# Editing a minibinder against a PTS sugar transporter subunit

The target is PTS sugar transporter subunit IIA from Latilactobacillus curvatus: MAIYIKQIKSRVTKKDIFQIIRNSATQTKTIDLSDTIIQDLILREKDGSTRIAKHTVMPHVIADYVQKNMILIIRLDHPVQWLDKGKVQTIIVLLIRQNDSYLETFLEMCCDELFLKELSQAQYSVTDIQLLIDKKEK

The starting binder has 75 residues: SVEKLERIFEVLLGPEADRELLRLVRRLFRRAARRGDGDDGEIERAFREIDAELERRNSRSRWWFRIMYERFLRR

Folding the sequences together gives this model.
Amino acid sequence: MAIYIKQIKSRVTKKDIFQIIRNSATQTKTIDLSDTIIQDLILREKDGSTRIAKHTVMPHVIADYVQKNMILIIRLDHPVQWLDKGKVQTIIVLLIRQNDSYLETFLEMCCDELFLKELSQAQYSVTDIQLLIDKKEK
Amino acid sequence: SVEKLERIFEVLLGPEADRELLRLVRRLFRRAARRGDGDDGEIERAFREIDAELERRNSRSRWWFRIMYERFLRR
């Protein structure tokens, strides 16, 4: 399982964000370019809100075509209007193939409002997240 | 917080979160939020009811639900 963070400085649309997700997942060999990830993300959005905090959404795909679990955190310098209820600054993308203890621990950490606040800060790194996961796994 | 955990679980259920399943889920989390009020048997029965429904639906979310229960709700 792998965790990635992308800081996006330019103004982007929700469509741009879905392209970023597909490109990142392809580059990491988490999916094949021919897979239906953008359609599946759009379908998930149609079925209800993925918002987990005021400025944070958690779009996700659980599918057999996902080759390995992947967490992609997208931070926006310029928040984007999101489908349901206002602007989003942090997007926590979950691409899920199967159970993974690191993914479980990451989701537990997302129940902590302080952690969600830290995730939104530009200086917070993948190493910081990995260290917290490793400590909780002990 | 229990409320955040319930929200994340509802988000992960996604399209399966129809009125019937949400009622079962809300019941589980209400019982889990009460301090020493009910016995652990009531929380476990609520969990088993949801688990059975997810099995009946052949839900891909069932393994998530079982893990979240074991890690955060089972006492």

The site combines greasy target residues (I52, I62, I96, L103, L107, C110, C111) with acidic ones (D64, E104, E108, E113). The binder's helix 1 lies against target I52, H60 and C111, while helix 4 covers I96 through E108.

Nothing here is measured: all structures and binding effects are model predictions. Each mutant is compared with the parent sequence, the best design so far. Edits always refer to the binder.

## Mutant 1: I8->L + W63->E

Q: Rate I8->L + W63->E: helps, hurts, or neutral?

A: It hurts predicted binding. In the parent, I8 rests on target I52, C110 and C111, and W63 on target I96, Q98 and N99. The mutant cannot be placed reliably, and neither edit can be singled out.

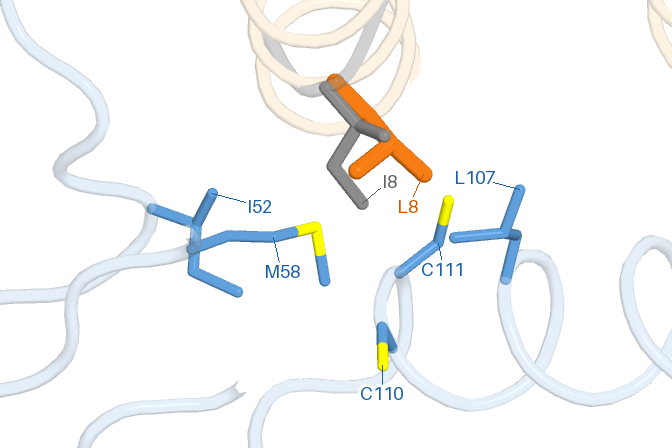
I8->L near target I52, C110 and C111, with the old side chain gray, the new one orange and target residues blue. Here and below, any dashes link polar atoms that lie close in one sampled model; the text follows the consensus of the predictions, so the two can differ.

## Mutant 2: I8->F + L12->Y

Q: Is I8->F + L12->Y a gain-of-affinity change?

A: No, it reduces predicted affinity. Aromatic rings replace both I8 and L12, which sits against target H60 and L107. They may be too bulky, though the uncertain binding geometry leaves that a guess.

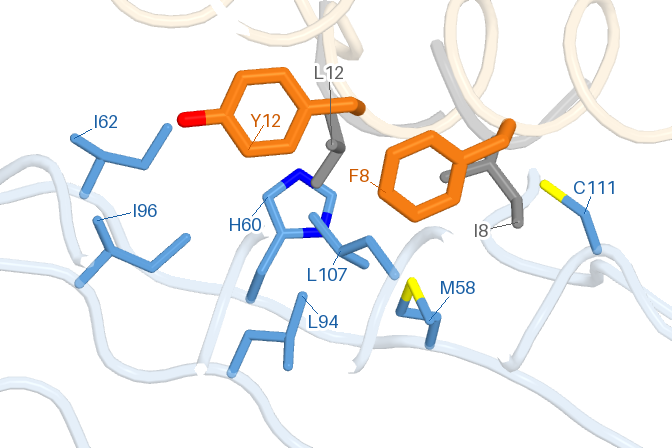
I8->F + L12->Y overlaid on the parent's pose, near target H60, L107 and C111.

## Mutant 3: L12->N

Q: Does L12->N render the binder less effective?

A: Yes, it is predicted to be less effective. No dependable complex emerges. Asparagine is close to leucine in size but polar, suggesting that the spot beside target H60 and L107 favors hydrocarbon.

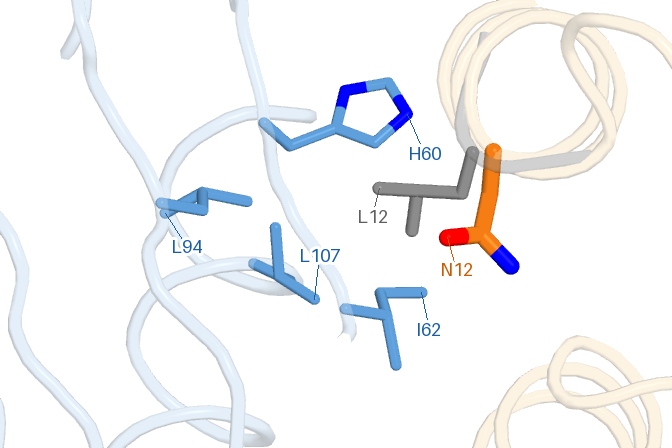
L12->N overlaid on the parent's pose, near target H60 and L107.

## Mutant 4: W64->I + E70->R

Q: Does W64->I + E70->R bind less well than the parent sequence?

A: No, about as well in the model. W64 covers target I96, L103 and L107, whereas isoleucine only grazes target I62. Position 70, previously without a steady partner, gains a salt bridge to target E104. Loss and gain may cancel, and the parent stays.

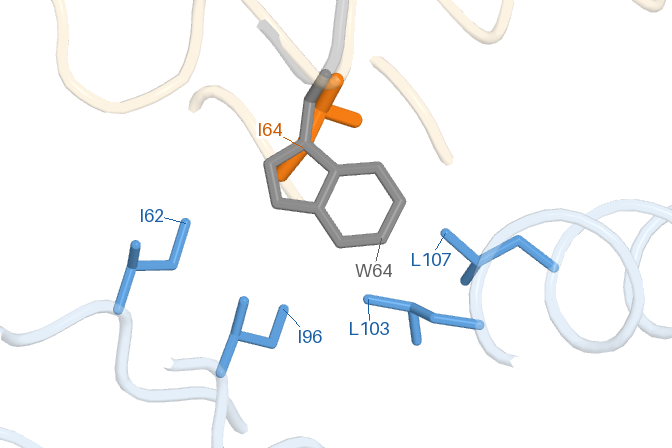
W64->I among target I62, I96, L103 and L107.

## Mutant 5: R60->T

Q: Rate R60->T: helps, hurts, or neutral?

A: It hurts, by prediction. The binder's loop residue R60 forms a salt bridge with target D64, which short, uncharged threonine cannot reproduce. That may be why the mutant's placement becomes uncertain.

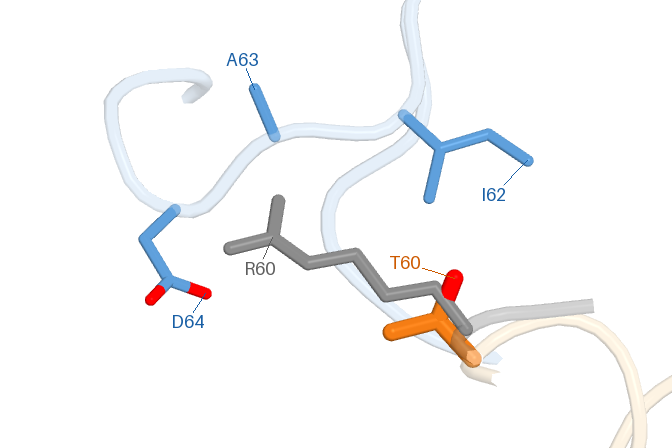
R60->T near target I62, A63 and D64.

## Mutant 6: L12->E

Q: Is L12->E a gain-of-affinity substitution?

A: No, computed affinity falls, and the model settles on no trustworthy arrangement. Burying a charge against target H60 and L107 would be costly, consistent with a preference for a nonpolar side chain.

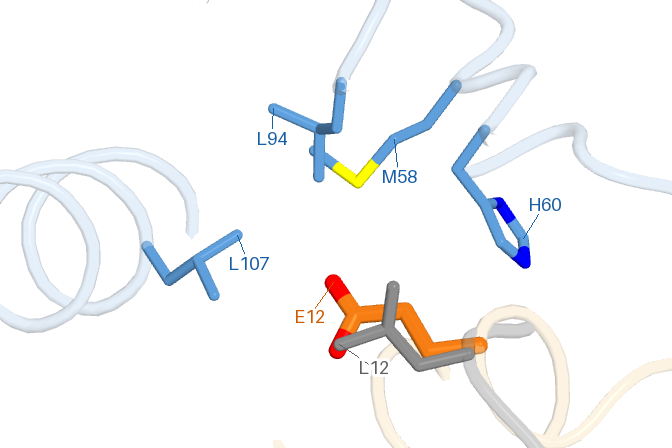
L12->E overlaid on the parent's pose, near target H60 and L107.

## Mutant 7: A17->Y

Q: Does A17->Y render the binder less effective?

A: No, it is predicted to be about equally effective. Neither alanine nor tyrosine touches the target consistently from this loop, and the edit is not kept.

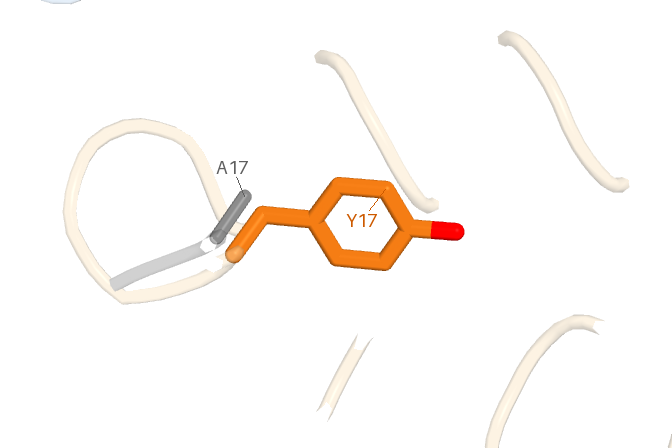
A17->Y, with no target residue close enough to draw.

## Mutant 8: S61->L + I67->G

Q: Does S61->L + I67->G bind less well than the parent sequence?

A: No, it is predicted to bind better. In helix 4, S61 has no steady partner, but leucine reaches the hydrophobic target I62. I67 lies on target N99 and E104; glycine only brushes E104, and binder R71 now nestles against that glutamate. Either edit could be responsible, and both carry forward.

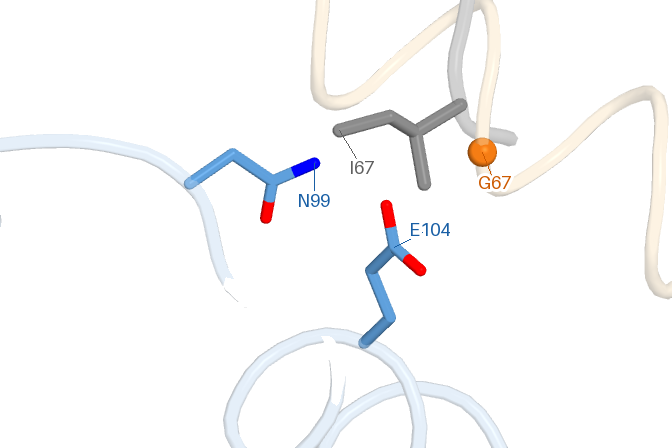
I67->G beside target N99 and E104.

## Mutant 9: W64->I

Q: Rate W64->I: helps, hurts, or neutral?

A: It helps predicted binding and is kept. In this parent, W64 touches target N99 and L107, while isoleucine meets I96 and N99. The smaller side chain makes much less contact in mutant 4, so its fit may depend on the neighboring edits.

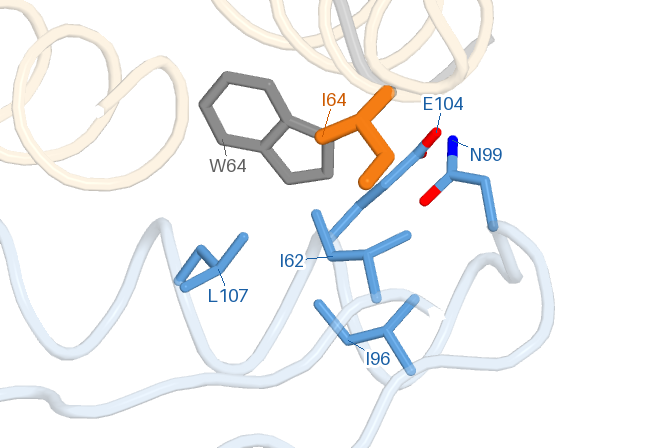
W64->I near target I96, N99 and L107.

## Mutant 10: S1->I + V11->N

Q: Is S1->I + V11->N a gain-of-affinity change?

A: No, predicted affinity drops sharply. Position 1 trades its backbone hydrogen bond with target C111 for packing. N11 keeps valine's contacts with target R44, T50 and H60, adds hydrogen bonds to T50 and H60, and touches M58. However, binder K4 and R7 lose hydrogen bonds to target I52 and S49, respectively. The new bonds apparently do not compensate.

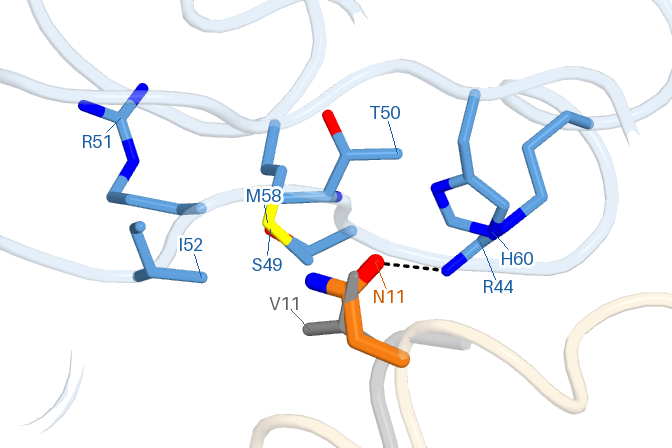
V11->N among target R44, T50, M58 and H60.

## Mutant 11: A17->Y

Q: Does A17->Y render the current parent less effective?

A: Yes, less effective in the model. Position 17 still has no steady partner, and binder P15 gains contact with target R44. Neither observation explains the decline.

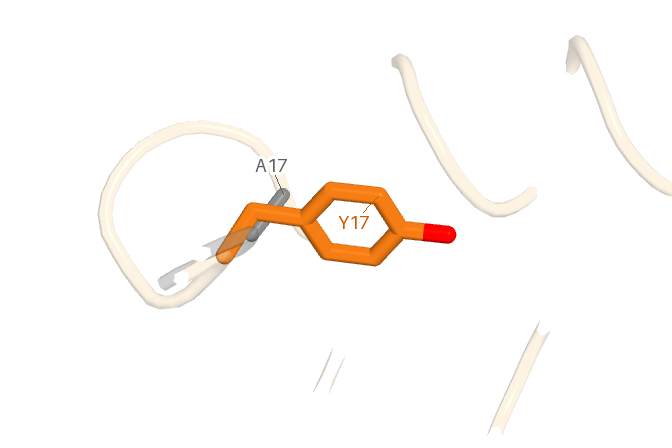
A17->Y, with no target residue in range.

## Mutant 12: N58->R + E70->R

Q: Does N58->R + E70->R bind less well than the parent sequence?

A: No, modelled binding improves, and both edits are kept. R70 replaces an unpartnered glutamate and forms a salt bridge with target E104. Loop position 58 makes no lasting contact before or after. Extra positive charge plausibly suits this acidic surface, but neither edit is tested alone.

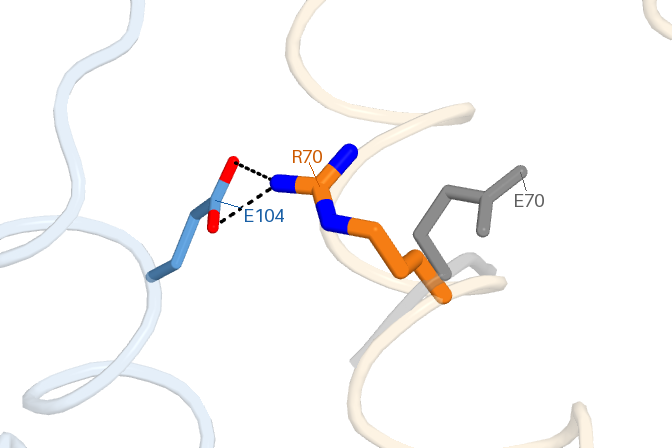
E70->R beside target E104.

## Mutant 13: R7->E + R60->Q

Q: Rate R7->E + R60->Q: helps, hurts, or neutral?

A: It is predicted to hurt. R7 hydrogen-bonds to target S49 and the R51 backbone, but glutamate cannot donate such bonds and only skims target R51 and I52. Q60 keeps contact with target I62 while losing A63 and the D64 salt bridge. Either loss could matter.

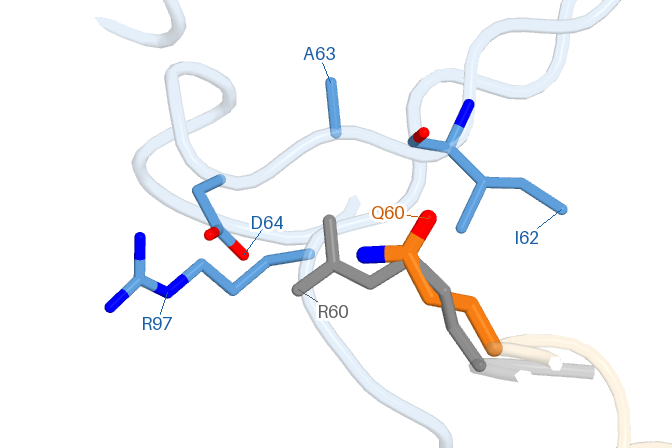
R60->Q near target I62, A63 and D64.

## Mutant 14: W63->E

Q: Is W63->E a gain-of-affinity substitution?

A: Yes, predicted affinity improves, and the edit carries forward. Glutamate gives up tryptophan's packing on target N99 but retains the backbone hydrogen bond to it. Binder R60 gains a hydrogen bond to the target R97 backbone, while binder I64 and M68 reach target L103 and L107. Removing the ring may let helix 4 settle closer. Mutant 1 includes this edit too, but with I8->L and another parent.

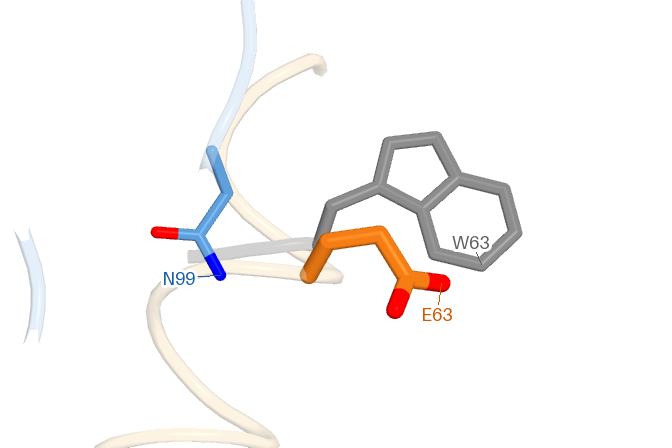
W63->E beside target N99.

## Mutant 15: A17->Y

Q: Does A17->Y render this updated parent less effective?

A: Yes, far less effective by prediction, and the complex can no longer be modelled with confidence. A17 has no steady target contact to lose, so the interface offers no explanation.

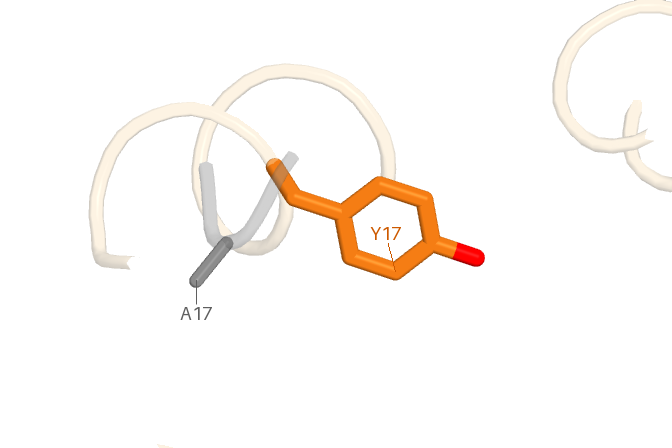
A17->Y, with no nearby target residue to show.

## Mutant 16: I8->L

Q: Does the I8->L mutant bind less well than the parent sequence?

A: Yes, it is expected to bind less well. Isoleucine rests on target C110 and C111, whereas leucine turns to M58 and L107. Binder K4 and V11 gain packing, but S1 loses its backbone bond to target C111. The two side chains are isomers, so shape probably matters here.

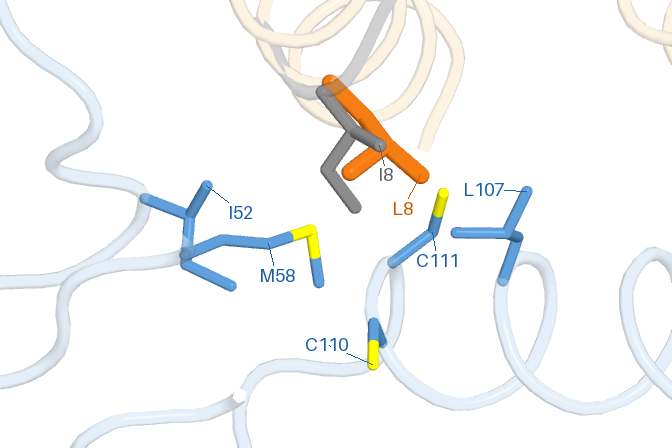
I8->L among target M58, L107, C110 and C111.

## Mutant 17: K4->A + A17->Y

Q: Rate K4->A + A17->Y: helps, hurts, or neutral?

A: It hurts predicted binding badly. A4 still touches target C111 but lacks lysine's salt bridge to E113 and hydrogen bond to the I52 backbone. Binder S1 and R7 also lose bonds to target C111 and S49. Y17 finds no partner, yet that edit alone is very damaging in this parent, so K4's share is unclear.

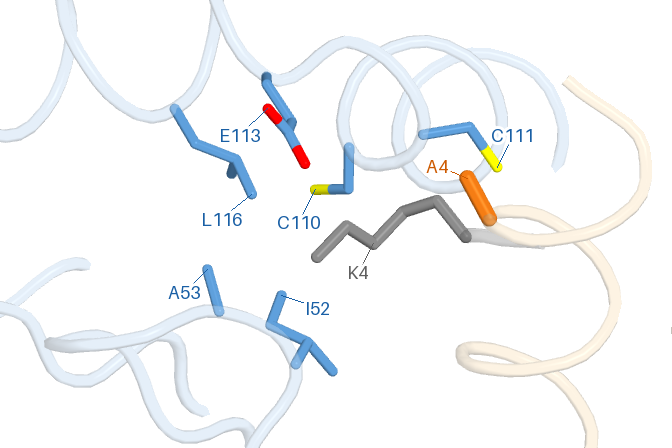
K4->A near target I52, C111 and E113.

## Mutant 18: K4->R + R7->L

Q: Is K4->R + R7->L a gain-of-affinity change?

A: No, computed affinity falls steeply. R4 keeps the salt bridge to target E113 but hydrogen-bonds to the backbone of C110 and C111 instead of I52. L7 swaps arginine's bonds to target S49 and R51 for packing on T50, I52 and M58. The binder shifts, and S1 and V11 lose backbone bonds to target C111 and R44. The original polar contacts probably help position helix 1.

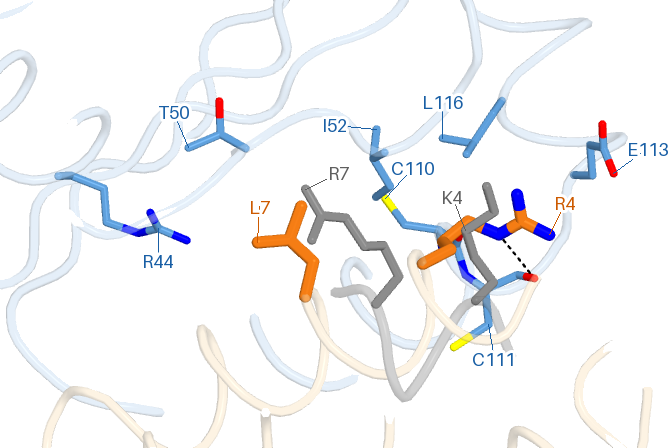
K4->R + R7->L near target T50, I52, C111 and E113.

## Mutant 19: L5->Q

Q: Does L5->Q render the binder less effective?

A: Yes, it is predicted to be less effective. Both side chains touch target C111, and binder K4 and L12 even gain packing. The contacts give no clear reason, though polar glutamine may suit cysteine less well.

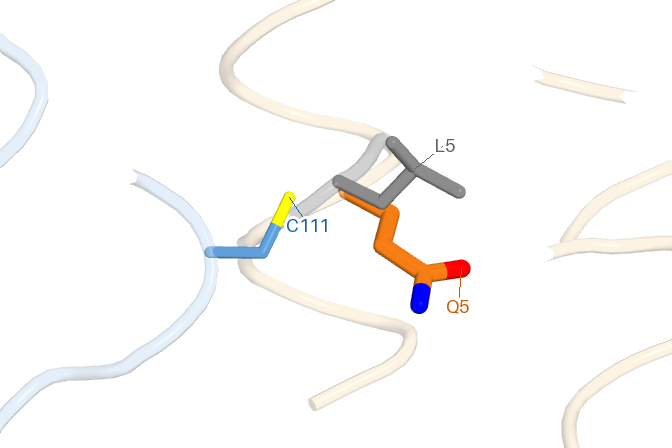
L5->Q beside target C111.

## What this target wants

The best design is mutant 14, carrying N58->R + S61->L + W63->E + W64->I + I67->G + E70->R. It is predicted to bind far better than the start, with a confidently modelled interface.

Its sequence is: SVEKLERIFEVLLGPEADRELLRLVRRLFRRAARRGDGDDGEIERAFREIDAELERRRSRLREIFRGMYRRFLRR

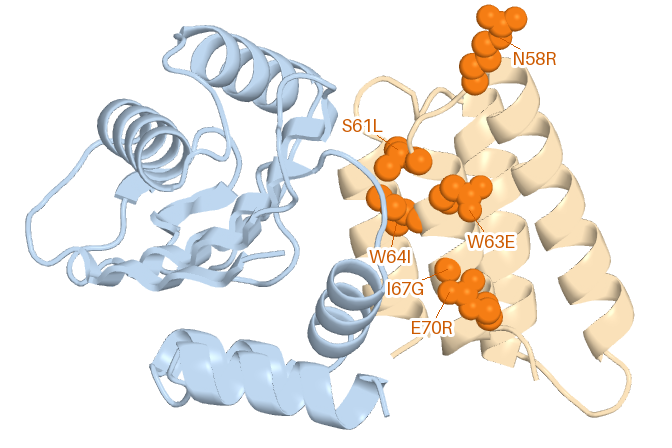
The final complex, with the target pale blue, the binder pale orange and the changed side chains as orange spheres.

In and just before helix 1, the predictions favor the original residues. Hydrophobic L5 and I8 cover target C111, while V11 and L12 meet target T50 and H60. S1, K4 and R7 supply hydrogen bonds, and K4 pairs with target E113, although these three are only edited in pairs.

Around helix 4, the predictions favor aliphatic side chains on the greasy patch: L61 against target I62, I64 against I96 and L103, and M68 against L107. Arginines suit the acidic rim, with R60 at target D64, R70 at E104, and R71 at E104, E108 and E137. Once L61 and G67 are in place, isoleucine at 64 and then glutamate at 63 outperform tryptophan.

The predictions argue against polar or charged side chains at binder position 12, glutamine at 5, leucine at 8, tyrosine at 17, and giving up R60. They also favor preserving helix 1's existing hydrogen bonds over trading them for new contacts.